A cysteine on a strand, with an arginine close by on either side, is the most distinctive residue of this site on dUTP diphosphatase. The binder is a helical miniprotein of 75 residues. All structures and outcomes here come from computation, and none is confirmed by experiment.

Target sequence: MELKVKKLVPEAVLPQKNHITDSGFDLYSVEDRTLRTGERTCIRTGIACMFPQGFGGEIRGRSGLTTKTGLMVLQGTIDSDYRGELLVIVHNLGEEYTIHKGDRIAQLIIEKIYPFSVVECEDFSTETTRGTNGFGSSGK

Starting binder: GEDEGEKKLRKGFDEVIDVIELLQGKKPGTEEAVKKYKEKKEYYLDLIEKYKDKYPELAEDFLEIMEAADDAISQ

The predicted pose of the binder on its target:
């Protein structure tokens, strides 16, 4: 199963996993940006993605980065049909911090999207294997 | 001490970042937010022009974020 990625600039770095067991792909900055305390901005990754059908994405921060620097990455959903540049929204809650080209600034999590529909109901009638009294019958 | 000009630039800048977040996630209210952004673009450009000499870095960042929003809208 493939994530198709387009480089919007030649120096962009493709999303990468450091370890096969990692849940997310690293996202890299294509710009140098100094952020003052309290500053909020978007950092360019220089890439756009096409998710496989039935999948979307989420941008998350790297916990070690926020803990050490105070640079917070806004967790954000990337819609399944979004084709624009992935932009990492950051808010610097710490001392002045400089992002350099090629720095790992966030991670991309690919998520399966299940086609649930929402139906309003007034009551939760129970047909579970355990029943309403906590005593279920699986019929076996 | 921030003055009124810097506060107005920062507020507008943050409003455009909010639009980008909505666009990337296709969240409820995205179409309305895009409409409001388009209606305010002239105001944002006037604000940038008015204060670019006093706040050149913030004004340049604001222009860049508006370009990013426009590109995202066009996708």

Binder helix 1 lies against target Cys42, Leu87 and Ile89 and ends beside target Thr77 and Asp79. Helix 3 reaches Cys42 and the charged target residues Arg33 and Glu39. Each round tests substitutions in the best binder so far, called the parent.

## Round 1: I17D, E21F, Q75D

Under I17D, E21F and Q75D, predicted affinity for the target falls sharply. No reliable binding pose emerges, so the new contacts are unknown. In helix 1 of the parent, Ile17 rests on target Arg40, Thr41, Cys42 and Ile89, and Glu21 on Leu74 and Ile89. The binder's terminal Gln75 lies against target Arg83 and Gly84. Burying a charge at position 17 is a plausible cost, though it is not tested alone. The starting binder remains the parent.

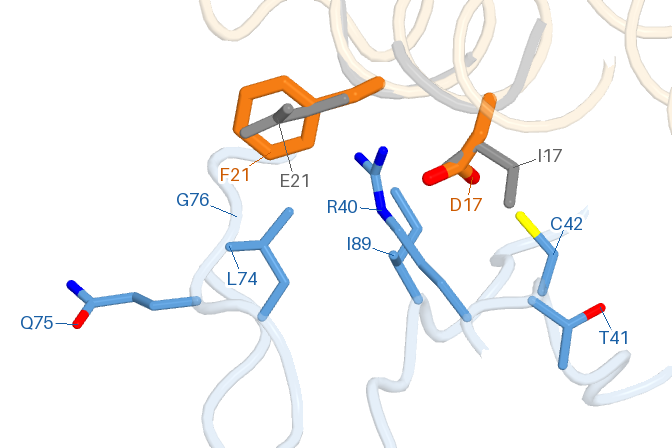
I17D and E21F, overlaid on the parent's pose near target Cys42, Leu74 and Ile89, with old side chains gray, new ones orange and target residues blue. These views use one predicted model apiece and draw its polar contacts as dashes; the text goes by what most predictions agree on, which may be fewer bonds.

## Round 2: A68L

Within the binder, the A68L change increases predicted affinity. Ala68, in helix 3, only grazes target Leu87, whereas leucine packs against both Leu87 and Arg44. The longer nonpolar side chain probably fills space that alanine leaves open. A68L is carried forward.

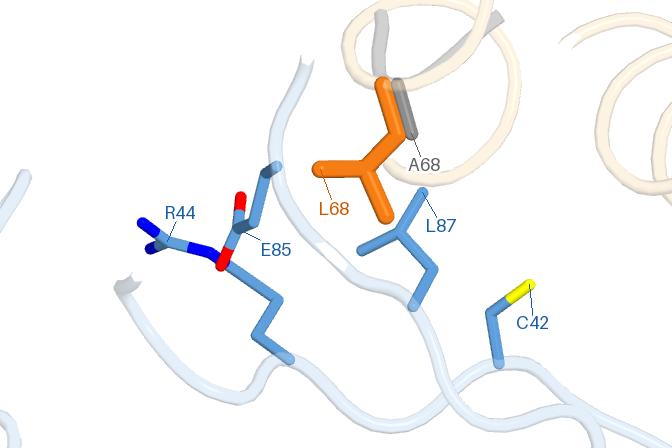
A68L with target Cys42, Arg44 and Leu87.

## Round 3: Q24V

Bearing the Q24V substitution, the binder is predicted to bind much less strongly. Gln24, near the end of helix 1, packs against target Ile78, Tyr82 and Leu87 and hydrogen-bonds to the Leu87 backbone. Valine keeps the Ile78 and Tyr82 packing and a main-chain bond to target Asp79, but loses both Leu87 contacts. It apparently lacks the necessary reach and polar tip, and Gln24 stays.

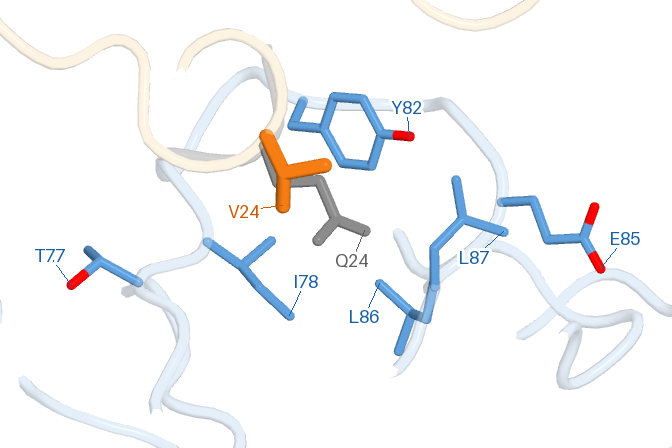
Q24V with target Ile78, Tyr82 and Leu87.

## Round 4: E21V, G25I

The E21V and G25I variant is assessed next, and its predicted binding is weaker than the parent's. Val21 still packs against target Leu74 and Ile89. At the end of helix 1, however, Ile25 loses the main-chain hydrogen bond that glycine makes with target Thr77. A branched side chain may keep the backbones apart. Neither substitution is kept.

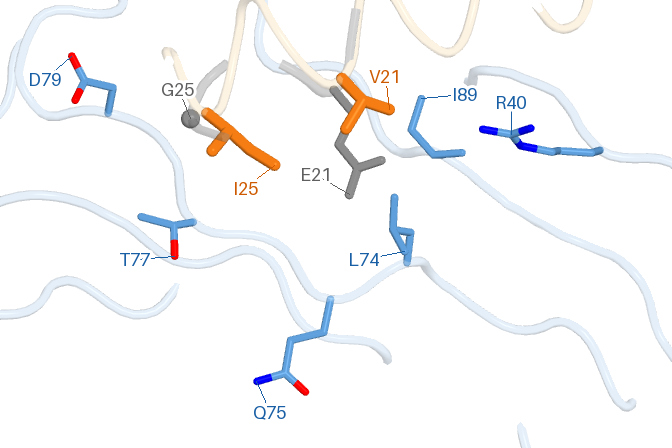
E21V and G25I with target Leu74, Thr77, Asp79 and Ile89.

## Round 5: F13K, E15K, E64K

Under F13K, E15K and E64K, predicted affinity rises sharply. In helix 1, Lys13 trades phenylalanine's packing on target Thr41 for a hydrogen bond to the Arg40 backbone, while position 15 makes no lasting contact either way. In helix 3, Lys64 forms a salt bridge with target Glu31, replacing glutamate's bridge to Arg33. Binder Asp61 now pairs with Arg33 and hydrogen-bonds to Thr41.

This rearranged polar network may outweigh the repulsion from placing Lys13 and Lys64 near Arg33. No single substitution can be credited, and all three enter the parent.

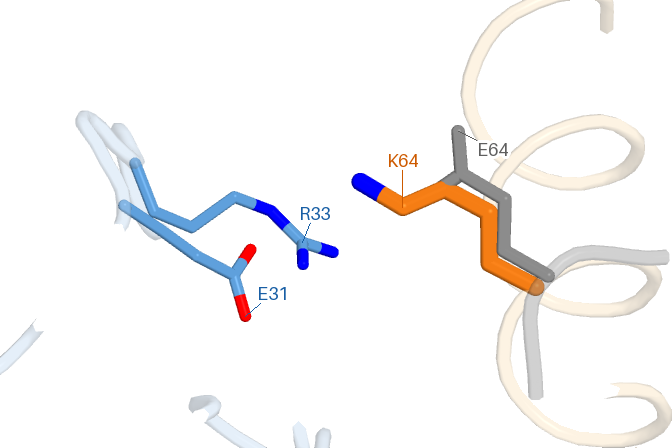
E64K with target Glu31 and Arg33.

## Round 6: L58A, D61N

Within the binder, the L58A and D61N changes leave predicted affinity about the same. Position 58, in helix 3, has no stable target contact before or after. Neutral Asn61 loses the bonds to target Arg33 and Thr41, but also removes a negative charge near target Glu39. These effects may offset each other. The parent is unchanged.

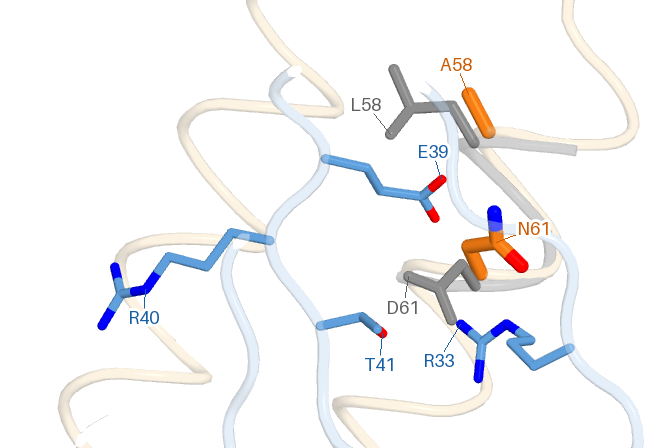
D61N and L58A with target Arg33, Glu39 and Thr41.

## Round 7: E21M, G25A

Bearing E21M and G25A, the binder is predicted to bind with essentially unchanged strength. Methionine covers target Leu74 and Ile89, as glutamate does. Ala25 preserves the main-chain bond to target Thr77 and adds packing there, while binder Gln24 loses its packing on Leu87. The pair is not adopted.

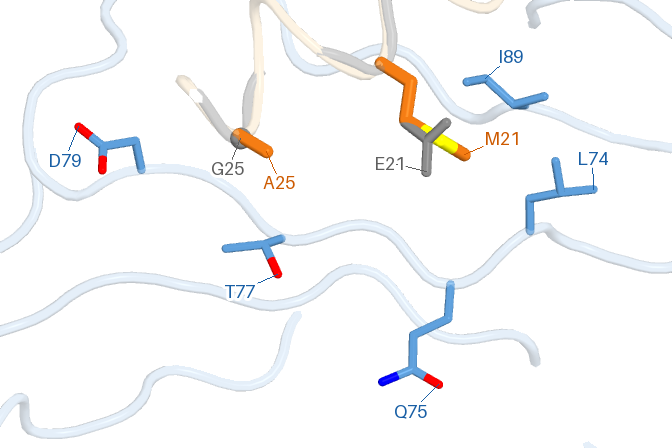
E21M and G25A with target Leu74, Thr77 and Ile89.

## Round 8: K26M, L68I

For the K26M and L68I variant, predicted binding is far weaker than the parent's. In the loop after helix 1, Met26 packs against target Asp79 and Asp81, replacing a backbone hydrogen bond to Asp79. Ile68 keeps target Arg44 and Leu87 and adds Cys42, which binder Ile17 loses. Removing a positive charge beside two aspartates could be costly, as could a beta-branched residue in a helix, but the contacts do not explain so large a drop. Both are discarded.

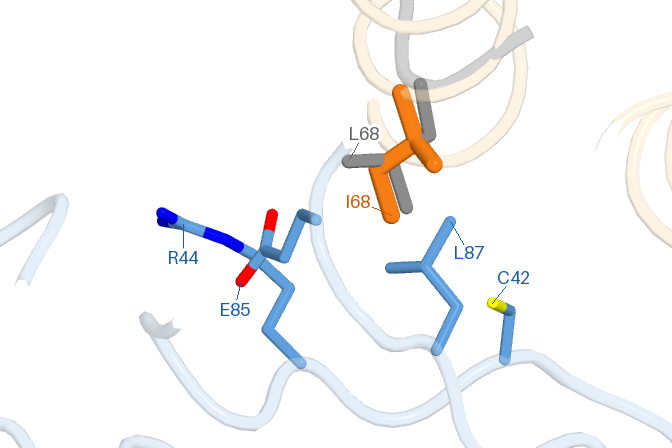
L68I with target Cys42, Arg44 and Leu87.

## Round 9: D18N, Q24D, D61N

Under D18N, Q24D and D61N, predicted affinity drops steeply. The variant has no dependable pose. D18N removes the charge that pairs helix 1 with target Arg40, and Q24D puts a shorter, charged side chain where glutamine meets target Ile78, Tyr82 and Leu87. Since D61N is tolerated alongside L58A, the other two are likelier causes. The parent stands.

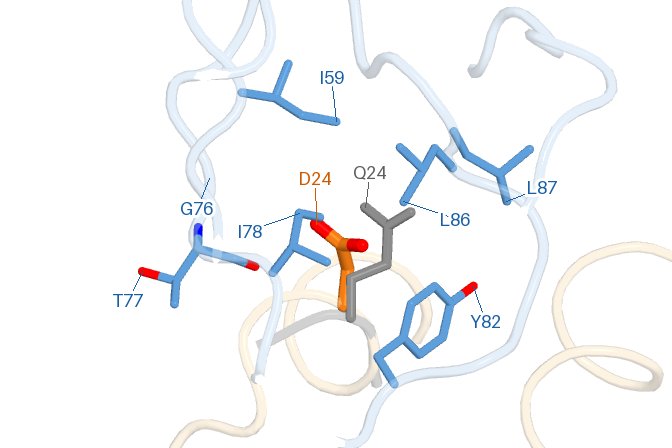
Q24D, overlaid on the parent's pose, with target Ile78, Tyr82 and Leu87.

## Round 10: E21M

Within the binder, E21M alone has no clear effect on predicted affinity. Both side chains pack against target Leu74 and Ile89, suggesting that the contact relies on their carbon chains more than on charge. Binder Asp14 loses a salt bridge to target Arg40 without evident net cost. Glu21 is retained.

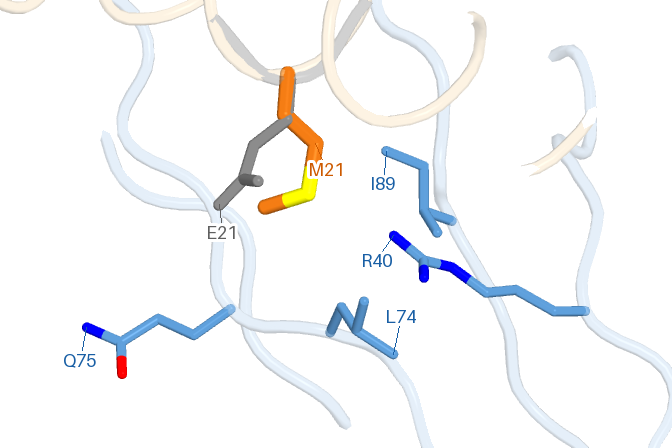
E21M with target Arg40, Leu74 and Ile89.

## Round 11: L23F, G25L

Bearing L23F and G25L, the binder is expected to bind far less strongly. In helix 1, Phe23 packs against target Tyr82, which leucine only brushes. Leu25 contacts target Gly76 and Thr77 but loses the main-chain bond to Thr77. As with isoleucine, bulk at position 25 seems to obstruct the backbone pairing, although Phe23 may share the cost. Neither is carried forward.

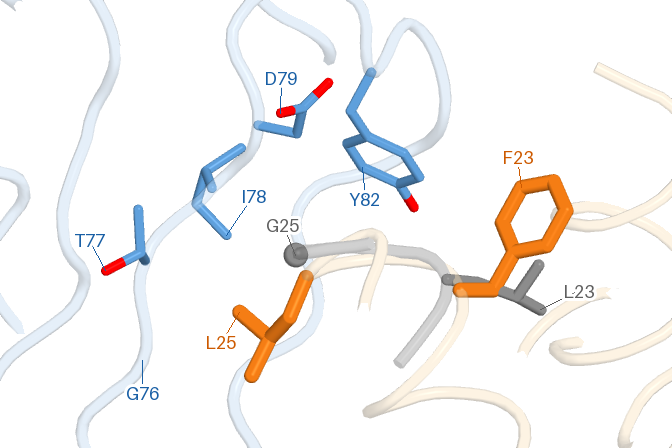
G25L and L23F with target Gly76, Thr77 and Tyr82.

## Round 12: D3S, G25A

The variant assessed here carries D3S and G25A, and its predicted binding is stronger than the parent's. Position 3, in the binder's opening loop, makes no persistent target contact as either residue. Ala25 again adds packing on target Thr77 while keeping the main-chain bond. A methyl group appears to fit, but G25A brings no gain when paired with E21M, so the credit is uncertain. Both substitutions join the parent.

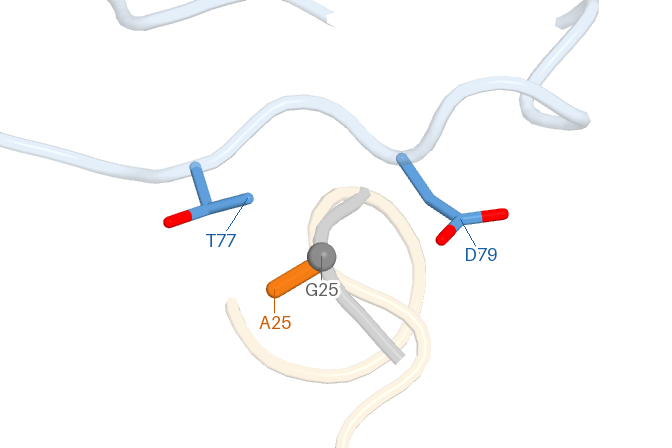
G25A with target Thr77 and Asp79.

## Round 13: Q24L

Under Q24L, predicted affinity goes down. Like valine, leucine packs against target Ile78 and Tyr82 but loses both the packing and the hydrogen bond at Leu87. Binder Ile20 also loses contact with Leu87. Nonpolar bulk apparently cannot replace the glutamine amide, so Gln24 remains.

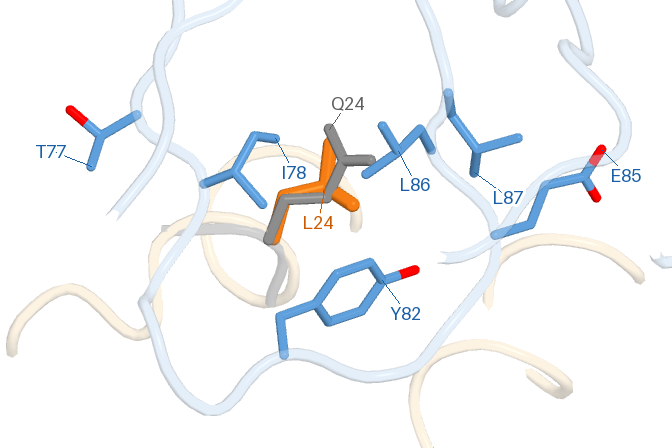
Q24L with target Ile78, Tyr82 and Leu87.

## Round 14: Q75S

Within the binder, the Q75S change leaves predicted affinity roughly level. At the binder's C-terminus, serine exchanges packing on target Arg83 and Gly84 for a hydrogen bond to the Gly84 backbone. The trade seems even, and the parent keeps glutamine.

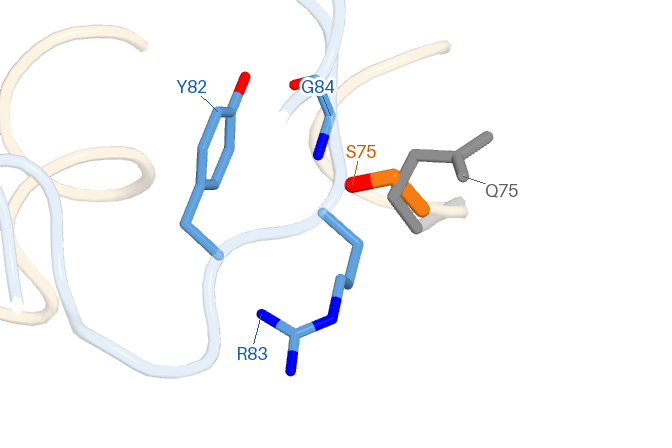
Q75S with target Arg83 and Gly84.

## Round 15: E21Y, Q24N

Bearing E21Y and Q24N, the binder is predicted to bind much more weakly. Tyr21 keeps the packing on target Leu74 and Ile89 and adds a hydrogen bond to the backbone of the target's Gln75. Asn24 hydrogen-bonds to target Tyr82 but no longer packs against it or reaches Leu87. An amide one carbon shorter is probably insufficient, though a cost from tyrosine cannot be excluded. The pair is dropped.

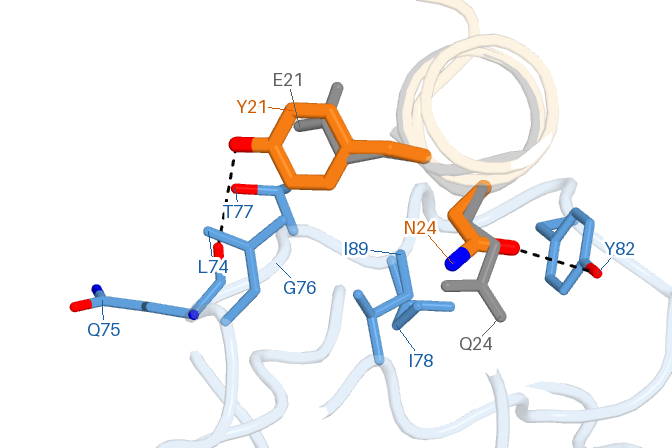
Q24N and E21Y with target Leu74, Ile78, Tyr82 and Ile89.

## Round 16: K26Y, E57D, D61E

For the K26Y, E57D and D61E variant, predicted binding is weaker than the parent's. Tyr26 still packs against target Asp79, and Glu61 reproduces aspartate's contacts. In helix 3, the shorter Asp57 loses the salt bridge to target Arg36, and binder Asp14 loses its bonds to target Arg40. These losses may account for the decline. None of the three is kept.

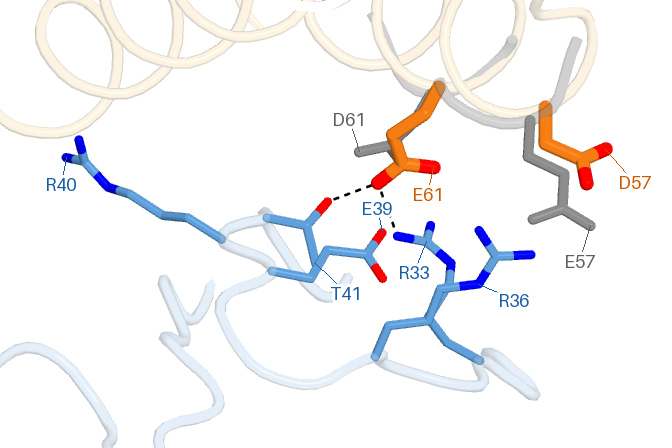
D61E and E57D with target Arg33, Arg36 and Thr41.

## Round 17: A25G, I65T, A72I

Under A25G, I65T and A72I, predicted affinity declines. Gly25 keeps the bond to target Thr77 but gives up the packing. In helix 3, the smaller, polar Thr65 loses isoleucine's contact with target Cys42, while Ile72 packs against target Tyr82, which alanine scarcely reaches. That gain apparently does not offset the losses, and the parent is retained.

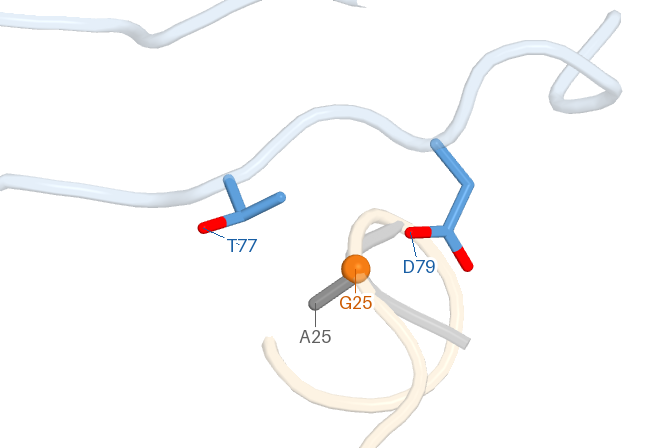
A25G with target Thr77 and Asp79.

## Round 18: E21M, E57K, D61H

Within the binder, the E21M, E57K and D61H changes greatly decrease predicted affinity. Met21 now touches only target Ile89, and Lys57 loses the salt bridge to target Arg36. His61 packs against target Arg33 and hydrogen-bonds to it and Thr41, but forms no salt bridge. Because E21M alone is neutral, removing two acids that face arginines is the likelier cause. The variant is set aside.

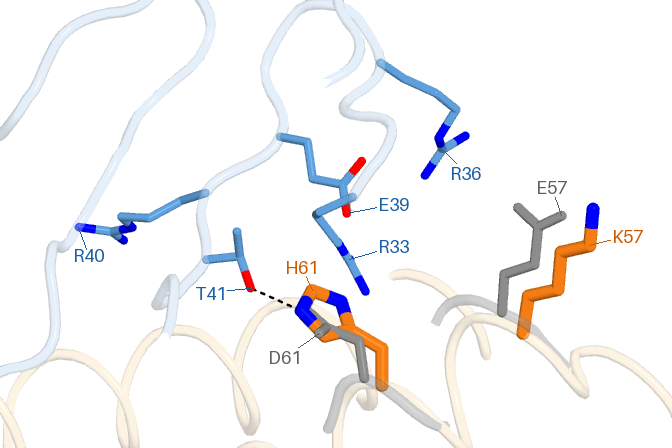
D61H and E57K with target Arg33, Arg36 and Thr41.

The best design overall comes from round 12 and carries D3S, F13K, E15K, G25A, E64K and A68L. Its modelled interface is confident, and its predicted binding is far stronger than the starting binder's.

Final binder: GESEGEKKLRKGKDKVIDVIELLQAKKPGTEEAVKKYKEKKEYYLDLIEKYKDKYPELAEDFLKIMELADDAISQ

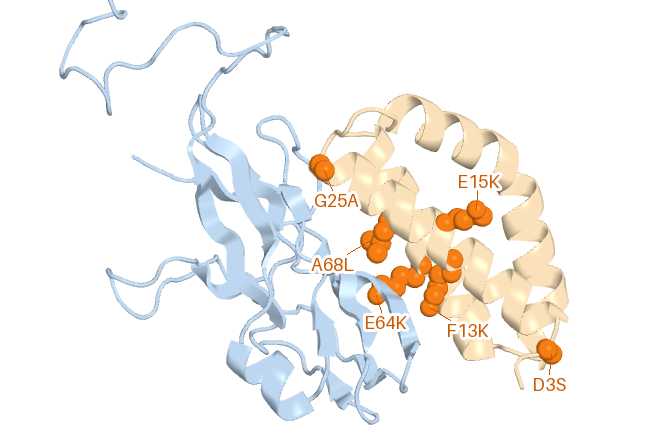
The final complex, with the target pale blue, the binder pale orange and side chains that differ from the start as orange spheres.

Against this target, the predictions favor a nonpolar core of binder Ile17, Ile20, Ile65 and Leu68 over target Cys42, Leu87 and Ile89, with the benefit shown directly for Leu68. Binder position 24 favors glutamine, which can both pack and hydrogen-bond at target Leu87. Position 25 favors alanine or glycine, which allow the main chain to pair with target Thr77, while positions 21 and 75 accept methionine and serine, respectively.

Around that core, the favored design sets binder Asp14 and Asp18 against target Arg40, Glu57 against Arg36, and Asp61 against Arg33. Binder Lys13 meets the Arg40 backbone, Lys26 lies beside Asp79, and Lys64 pairs with Glu31. Mostly from combined substitutions, the predictions argue against charge at position 17, shorter or nonpolar residues at 24, bulk at 25, and loss of the long acidic side chain at 57.